Student: What are the two sequences?

The target, NADH-quinone oxidoreductase subunit C from Bacteroidota: MTNEFVLEAISREFPDSVISNETSYDFLTLEIKKEDIKKVIHHLRDSSLQFNFLTDICGIHYPETPEKELGVIYHLHNMMDNFRIRLKVFMPRENAEVDSMTELFAGANWMERETFDFYGIKFKGHPDLRVILNMEDLGYHPMLKEYRLEDGSRTDKDDKMFGR

The starting design, a 67-residue minibinder: GKEDIIDELQKIYDEQIEEFFEDMRKARLEFEKGKISKEKFIEIYQHNRQILKRNLMEDFQKILKKQ

Structure prediction before any mutation:
Amino acid sequence: MTNEFVLEAISREFPDSVISNETSYDFLTLEIKKEDIKKVIHHLRDSSLQFNFLTDICGIHYPETPEKELGVIYHLHNMMDNFRIRLKVFMPRENAEVDSMTELFAGANWMERETFDFYGIKFKGHPDLRVILNMEDLGYHPMLKEYRLEDGSRTDKDDKMFGR
Amino acid sequence: GKEDIIDELQKIYDEQIEEFFEDMRKARLEFEKGKISKEKFIEIYQHNRQILKRNLMEDFQKILKKQ
């Protein structure tokens, strides 16, 4: 399995859903239209591609890009081929919302609650969307750039930790 | 088979997640008691979350290398 093979397979199945692609440290990363993310992930899991493990869901905040201010990053893994892919969706901050993956992966439950807690992104269809550690007492979503603590946690460097 | 490996990986994932949340529950109680600040609690959460990601991948690679 190669990045080119996976990119071609997804682009053939969803020709209007892939906004862009790139490779970072040999990991294929796809930007997907927010409206299409659930069907793309469903296909990745159930097709011959067999991305059958959701290893992480995390949020990202780009305050300088109003149309793409908030994002959700999905890390999917074909464990048998030991092959990983990242999917990114972006949305405006106002009423930020994306379909829940809890119907596809049980592990999405807590990770979507974490992302909701930290970034304020809602997940449509989540069975119990509430803050995971009662972060509402803090009076803000702590991973937004205007509230971020001084911390070395960055998207590109977090991906290196998964590769260790 | 393949399902046996996936089940083993899922079991390790579930166990490490449970341990992570138990540790975070303890830290949340310290915050509620006023023993640590909210900034310190967030720091602990972020640190332990990074450790969780690292430990999961290390354990996954050990199992996948045995195959």
């Amino acid at each position: 399995m190669t990045n080119e093979f996976v990119l071609e397979a997804i682009s053939r199945e969803f020709p209007d859903s892939v906004i862009s692609n790139e490779t970072s440290y040999d990991f294929l990363t796809l930007e997907i239209k927010k409206e299409d993310i659930k069907k793309v992930i469903h296909h990745l899991r159930d097709s011959s591609l067999q991305f059958n493990f959701l290893t992480d869901i995390c949020g990202i905040h780009y305050p300088e890009t109003p149309e793409k201010e908030l994002g959700v990053i999905y890390h999917l893994h074909n464990m048998m081929d030991n092959f990983r892919i990242r999917l990114k969706v972006f949305m405006p901050r106002e009423n930020a919302e994306v379909d829940s993956m809890t119907e596809l992966f049980a592990g999405a439950n807590w990770m979507e609650r974490e992302t909701f807690d930290f970034y304020g992104i809602k997940f449509k269809g989540h069975p119990d969307l509430r803050v995971i550690l009662n972060m509402e007492d803090l009076g803000y979503h702590p991973m937004l750039k205007e509230y971020r603590l001084e911390d070395g946690s960055r998207t590109d460097k977090d991906d290196k930790m998964f590769g260790r | 088979g393949k399902e046996d490996i996936i089940d083993e990986l899922q079991k390790i994932y579930d166990e490490q997640i449970e341990e992570f949340f138990e540790d975070m529950r303890k830290a949340r109680l310290e915050f509620e008691k006023g023993k640590i600040s909210k900034e310190k609690f967030i720091e602990i959460y972020q640190h332990n979350r990074q450790i969780l990601k690292r430990n999961l991948m290390e354990d996954f690679q050990k199992i996948l290398k045995k195959q």

Where do they meet?

Tutor: Two binder helices lie across a largely hydrophobic stretch of the target, running from F53, M79 and M80 past W110 to L133, M135 and L138. The target's acidic D56 and E114 sit within it, paired with binder R49. All the structures, and every gain, loss or neutral effect we discuss, are computed estimates rather than measurements. Each variant is compared with the baseline, the best design up to that point.

Student: What does L64W do, near the end of the binder's second helix?

Tutor: It is predicted to be tolerated. Leucine rests against target M79, whereas the larger tryptophan reaches target M80 and N82. Other contacts come and go, including a lost hydrogen bond from binder Y13 to target W110, and the changes seem to balance. The baseline stays.

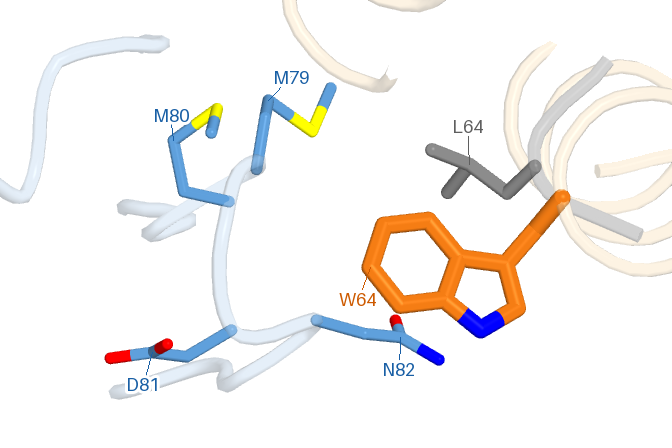
Binder mutation L64W near target M79, M80 and N82, with the old side chain gray, the new one orange and target residues blue. Dashes in these pictures mark polar contacts in a single prediction; the text follows the consensus of the predictions, so the two can differ.

Student: And Q50A, in the middle of that helix?

Tutor: Predicted affinity is about the same. Glutamine only grazes target D151, and alanine has no lasting contact, so there is probably little to lose. Q50 is retained.

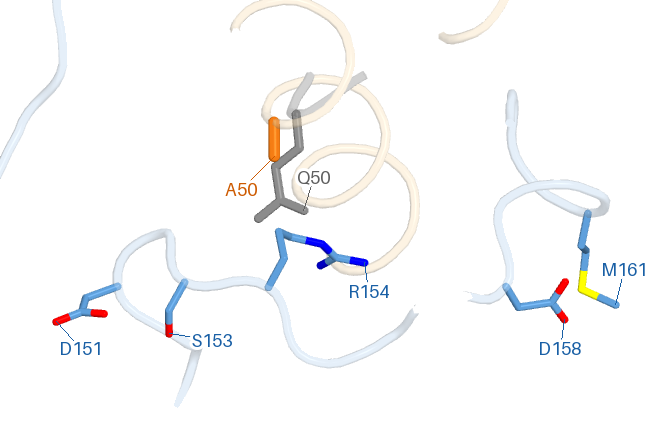
Binder mutation Q50A near target D151 and R154.

Student: What if L64G removes that leucine's side chain?

Tutor: Predicted affinity decreases. Glycine cannot replace the packing against target M79, and the binder shifts, losing contacts as distant as F41 against target L133. Glycine's flexibility may also loosen the helix end. Leucine stays.

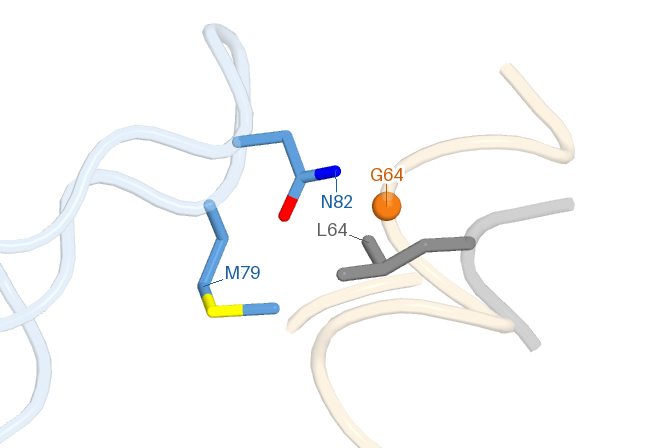
Binder mutation L64G beside target M79 and N82.

Student: How do Q10E, F31V, Q46F and M57E fare together?

Tutor: This variant is expected to be a stronger binder, and becomes the baseline. Binder E57 forms a salt bridge with target R84, where methionine lay against target F162. E10 settles onto target F53, which glutamine only brushed. F46 keeps the glutamine's contact with target M143, and position 31 remains marginal, skimming target M135 instead of L138. The new charge pair is a plausible contributor, but the pose also moves, and no single mutation can take the credit.

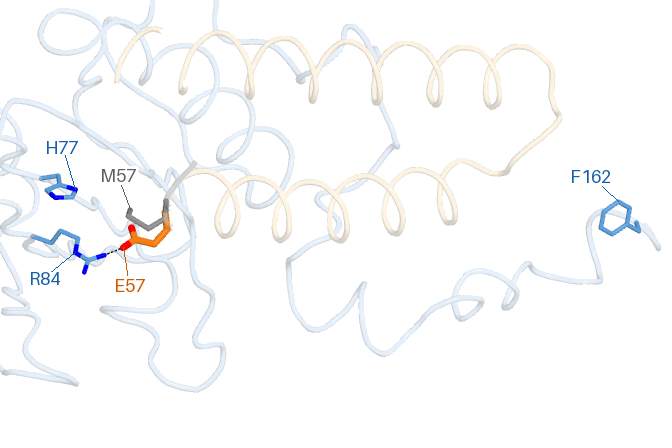
Binder mutation M57E with target H77, R84 and F162.

Student: What about L64F on this baseline?

Tutor: Predicted affinity decreases sharply, so it is dropped. Leucine here touches target M79 and N82, while phenylalanine keeps only M79. The binder moves, and its L9 leaves target F53, although its F60 gains contact there. A rigid ring may fit this spot less easily than leucine.

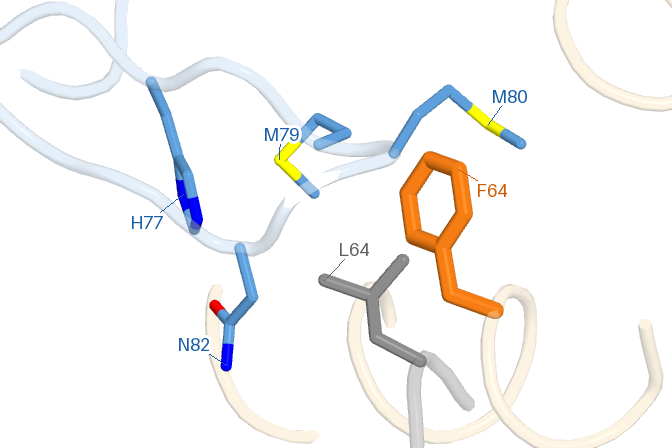
Binder mutation L64F near target M79, M80 and N82.

Student: What happens with Y13Q, in the first helix?

Tutor: It is predicted to be advantageous and is carried forward. Tyrosine hydrogen-bonds to target W110. Glutamine instead lies against target F53 and hydrogen-bonds to the backbone of target L54. As the pose adjusts, binder D14 takes over the bond to W110. The smaller polar side chain probably lets this helix seat better, with partners for both the target's backbone and its tryptophan.

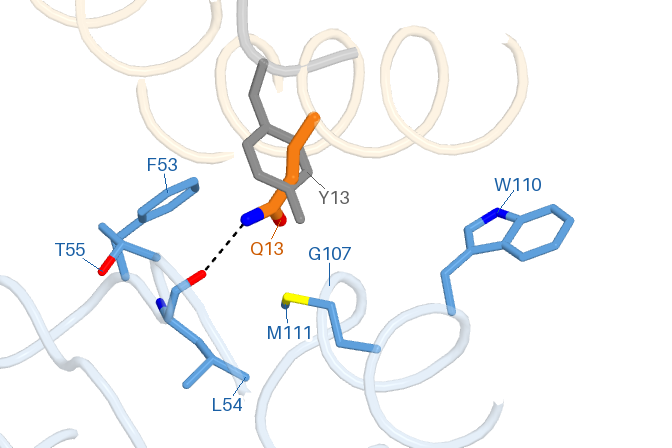
Binder mutation Y13Q among target F53, L54 and W110.

Student: F41Y adds just a hydroxyl, in the second helix. What does that do?

Tutor: The variant is expected to be a much weaker binder. Phenylalanine nestles against target M135 and L138, but tyrosine merely grazes target L133. The pose shifts, breaking the bond from binder D14 to target W110 and the contact of binder I17 with target M111. This hydrophobic patch seems particular about shape and offers the hydroxyl no evident partner. F41 stays.

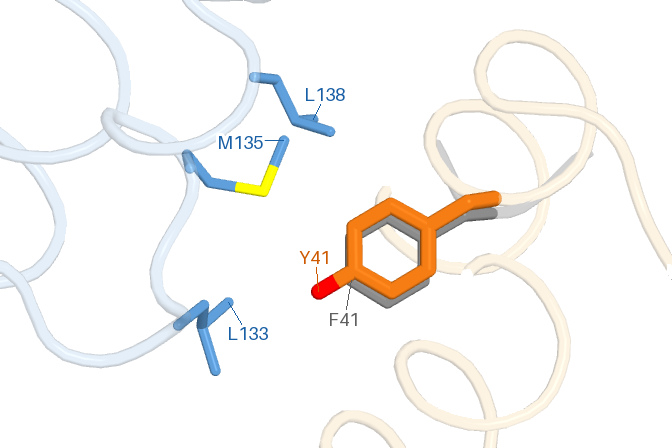
Binder mutation F41Y beside target L133, M135 and L138.

Student: Does L64W behave the same way on the present baseline?

Tutor: No, here it is predicted to be severely damaging and is discarded. Tryptophan trades leucine's packing on target M79 for a hydrogen bond to that residue's backbone and contact with target N82. But the binder shifts, and its Q13 and D14 lose their hydrogen bonds to the target. Bulk that the starting pose could absorb apparently conflicts with this one, so tolerance depends on the rest of the design.

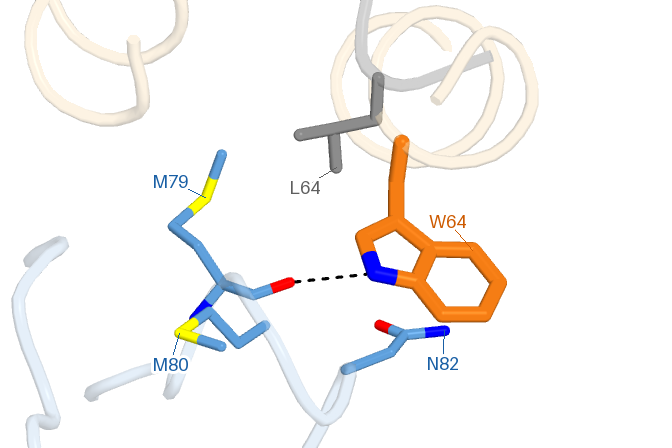
Binder mutation L64W with target M79, M80 and N82.

Student: And E10I, putting a hydrophobic residue beside target F53?

Tutor: There is a large decrease in predicted affinity. Both side chains touch F53, so that contact does not explain it. Further along the helix, binder D14 and E18 lose target W110, and I17 loses target M111. Branching close to the backbone may alter how the helix sits. Glutamate is kept.

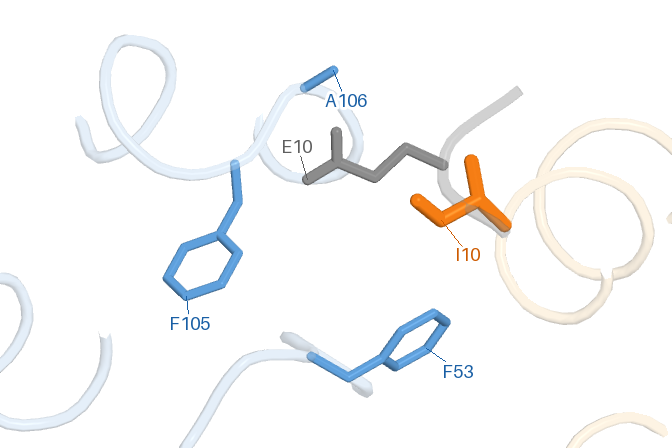
Binder mutation E10I near target F53, F105 and A106.

Student: What if position 41 stays hydrophobic, with F41L?

Tutor: That is also predicted to be very damaging. Leucine contacts target L133 instead of M135 and L138. Binder I42 picks up M135, but the first helix again loses contacts with target W110 and M111. Taken with tyrosine, this suggests the patch needs phenylalanine's particular size and shape as well as its nonpolar character, so F41 remains.

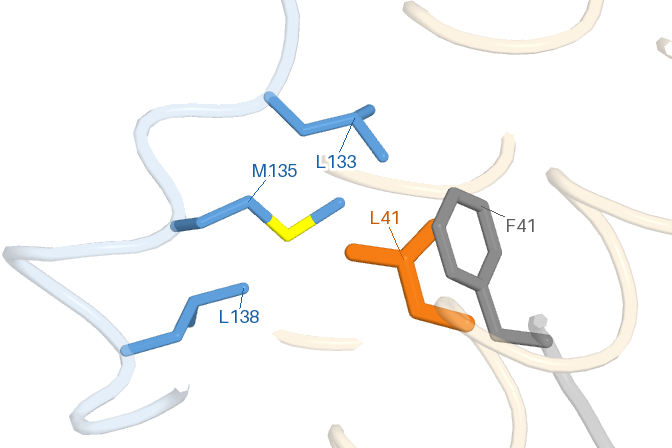
Binder mutation F41L beside target L133, M135 and L138.

Student: How does E18M, in the first helix, compare?

Tutor: It is predicted to be neutral. Glutamate and methionine both lie against target W110, and the other contacts hold. The ring probably just needs a stretch of carbon chain here, which either supplies. The baseline keeps E18.

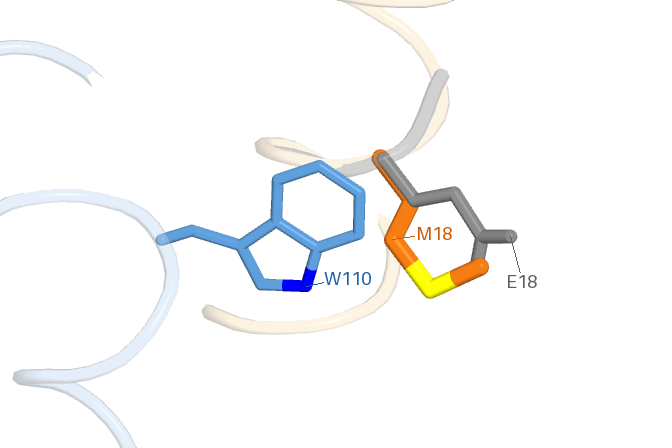
Binder mutation E18M against target W110.

Student: What about K53M, in the second helix?

Tutor: Predicted affinity increases, and this becomes the baseline. Binder K53 forms a salt bridge with target D56 in the starting design, but by this stage it only brushes D56 and H75. Methionine packs against D56, while binder F21 gives up target L133. A charge that is partly shielded from water without a good partner is costly, so a neutral chain of similar length may suit the space better.

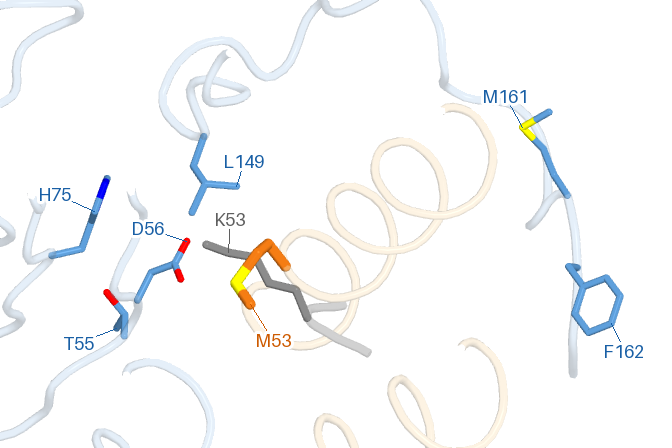
Binder mutation K53M near target D56, H75 and F162.

Student: And K2I, at the start of the first helix?

Tutor: It is predicted to be tolerated, with no clear gain, so lysine stays. Isoleucine keeps the packing on target M80 but gives up lysine's hydrogen bond to target Q50. That bond, at the edge of the site, may be worth little, or may be offset by new contacts such as binder I6 with target F53.

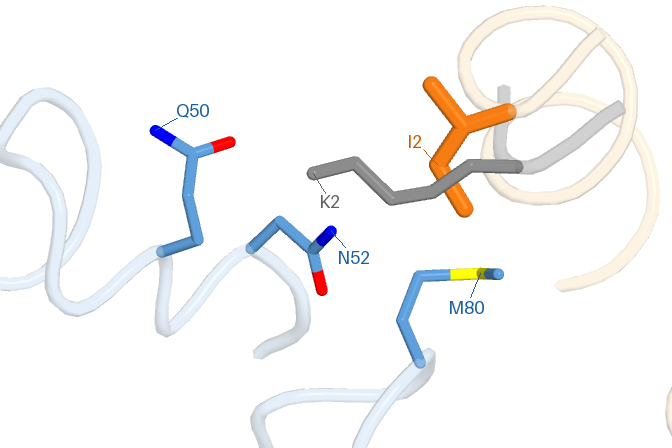
Binder mutation K2I near target Q50, N52 and M80.

Student: What does the binder's Q50A do in this setting?

Tutor: Once more, predicted affinity is essentially unchanged. Glutamine now just skims target R154, and alanine has no persistent partner. Both results suggest a peripheral position, and the baseline is left as it is.

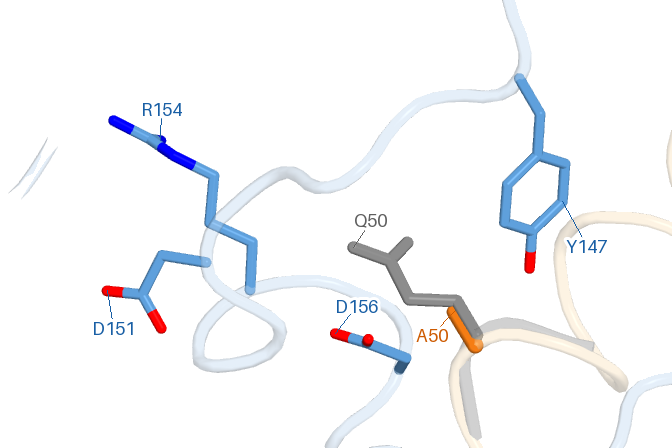
Binder mutation Q50A near target Y147, D151 and R154.

Student: What about L56I, swapping one isomer for another in the second helix?

Tutor: It is expected to be a far weaker binder and is not kept. Neither side chain has a lasting target contact, so direct contacts cannot explain this. Yet binder Q13 and D14 lose their hydrogen bonds to the target, and I17 leaves target M111. Leucine may help hold the binder's helices together in a way that isoleucine, branched nearer the backbone, cannot.

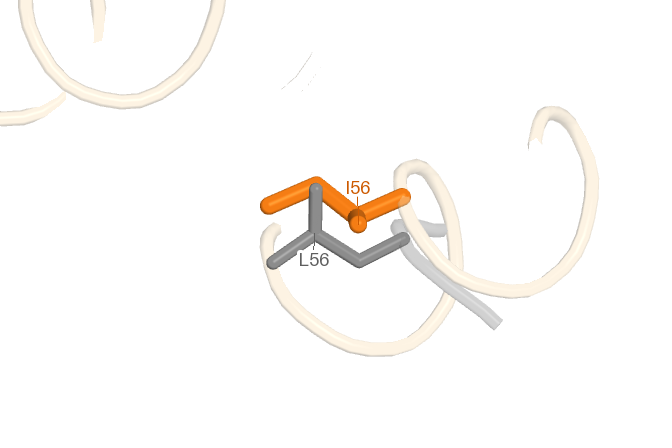
Binder mutation L56I, with no target residue close enough to be drawn.

Student: How does the combination E10D, Y45L, E57K and F60Y fare?

Tutor: Predicted affinity decreases steeply, and the set is rejected. No reliable bound arrangement emerges, so only the old contacts can guide us. Binder E10 and F60 both rest on target F53. Y45 hydrogen-bonds to target E114 and covers F118 and L133, and leucine cannot make that bond. E57K puts a positive charge where glutamate pairs with target R84. Any of these could matter, and their effects cannot be separated.

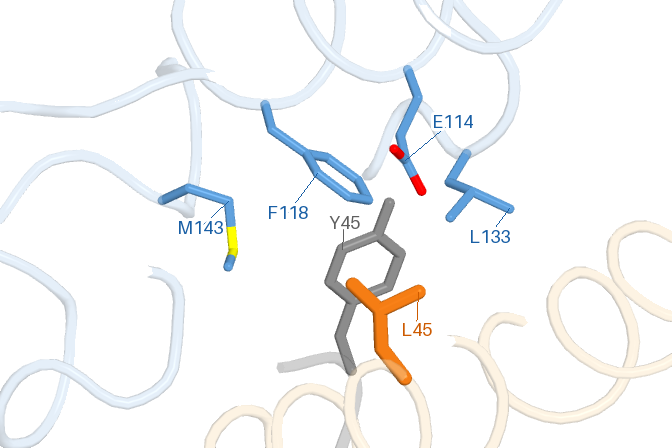
Binder mutation Y45L with target E114, F118 and L133.

Student: And L9S, in the first helix?

Tutor: It is predicted to be highly damaging. Leucine spans target F53 and M79, while serine reaches only F53. Binder I5 picks up M79, but contacts with target W110 and M111 are lost further along. A small polar residue probably leaves this hydrophobic patch underfilled, so L9 stays.

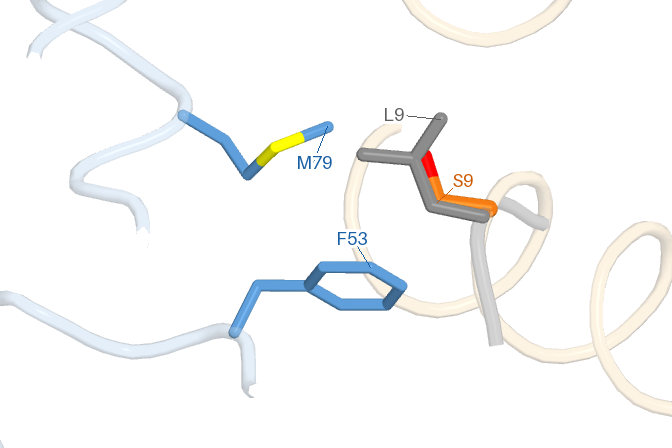
Binder mutation L9S beside target F53 and M79.

Student: What comes of K26L, N48Y, R49N and Q61H?

Tutor: Together they give a large decrease in predicted affinity and are set aside. Binder positions 26 and 48 have no steady target contact before or after. R49 forms salt bridges with target D56 and E114 and hydrogen-bonds to the backbone of target I57, whereas the short, neutral asparagine only grazes target R164. H61 loses glutamine's bond to target N82, and the pose shifts. Losing the arginine is a likely cause, though it is not isolated.

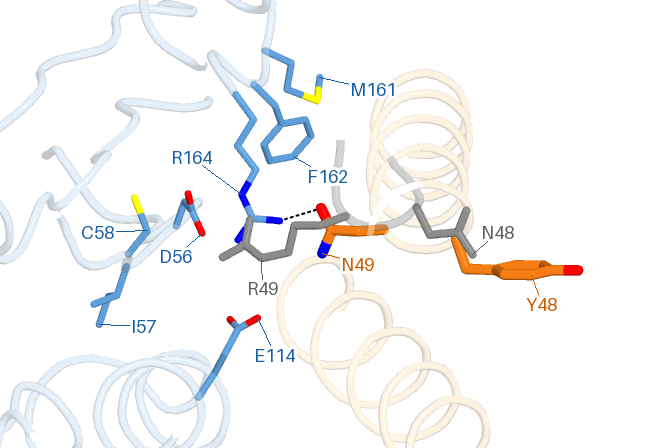
Binder mutations R49N and N48Y near target D56, I57, E114 and R164.

Student: And R49E with I51M, N55M and F60N?

Tutor: This variant is expected to be a much weaker binder, with no dependable pose, and the baseline stands. Glutamate at binder position 49 would face the target's acidic D56 and E114, which should repel it. F60N removes the ring that lies on target F53, while binder I51 and N55 have no lasting target contacts to lose. The charge reversal and the missing ring are both suspects, but neither is tested alone.

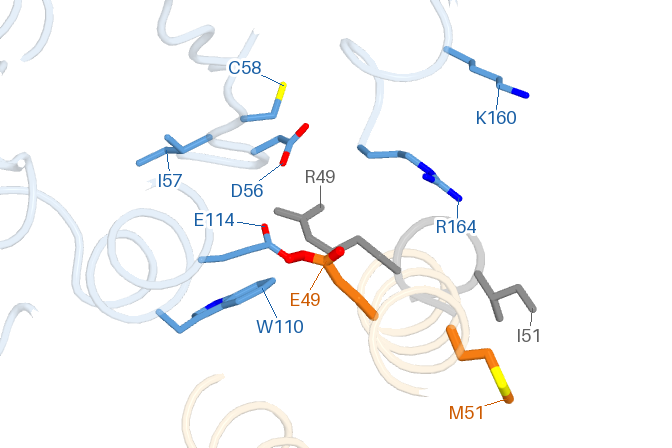
Binder mutations R49E and I51M near target D56, W110 and E114.

Student: Which design comes out best overall?

Tutor: The one carrying Q10E, Y13Q, F31V, Q46F, K53M and M57E. It is expected to be a much stronger binder than the starting design, and its interface is modelled with confidence.

Its sequence is: GKEDIIDELEKIQDEQIEEFFEDMRKARLEVEKGKISKEKFIEIYFHNRQILMRNLEEDFQKILKKQ

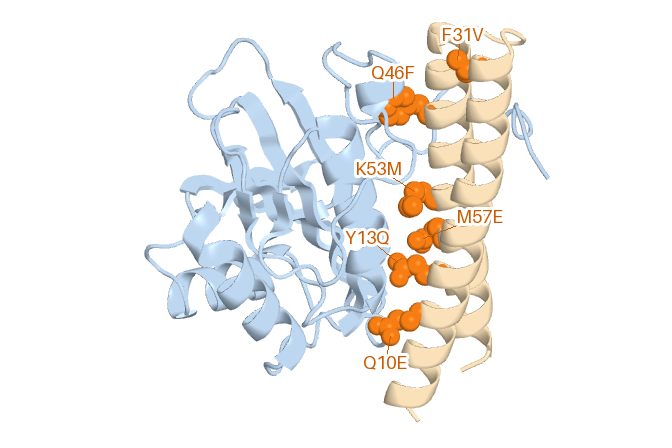
The whole final complex, with the target pale blue, the binder pale orange and the side chains that differ from the start as orange spheres.

Student: So what does this target want from a binder?

Tutor: The predictions favor well-fitted hydrophobic side chains at both ends of the site: binder L9 and L64 at the target's F53 and M79 patch, and F41 against target M135 and L138. Between them, they favor Q13 bonding to the target's L54 backbone and an uncharged methionine at binder position 53. Binder D14 and I17 should stay seated on target W110 and M111, since many weaker variants lose those contacts. E10 and L56 are also worth keeping, for reasons that seem indirect.

With evidence only from combined mutations, they also favor binder R49 between target D56 and E114, Y45 bonding to target E114, E57 opposite target R84, and F60 on target F53. Binder positions 2, 18 and 50 accept the substitutions tried.

The predictions argue against shrinking L9, replacing F41 with tyrosine or leucine, putting isoleucine at 10 or 56, and placing glycine or an aromatic ring at 64. Removing or reversing the charges that complement the target is probably best avoided too.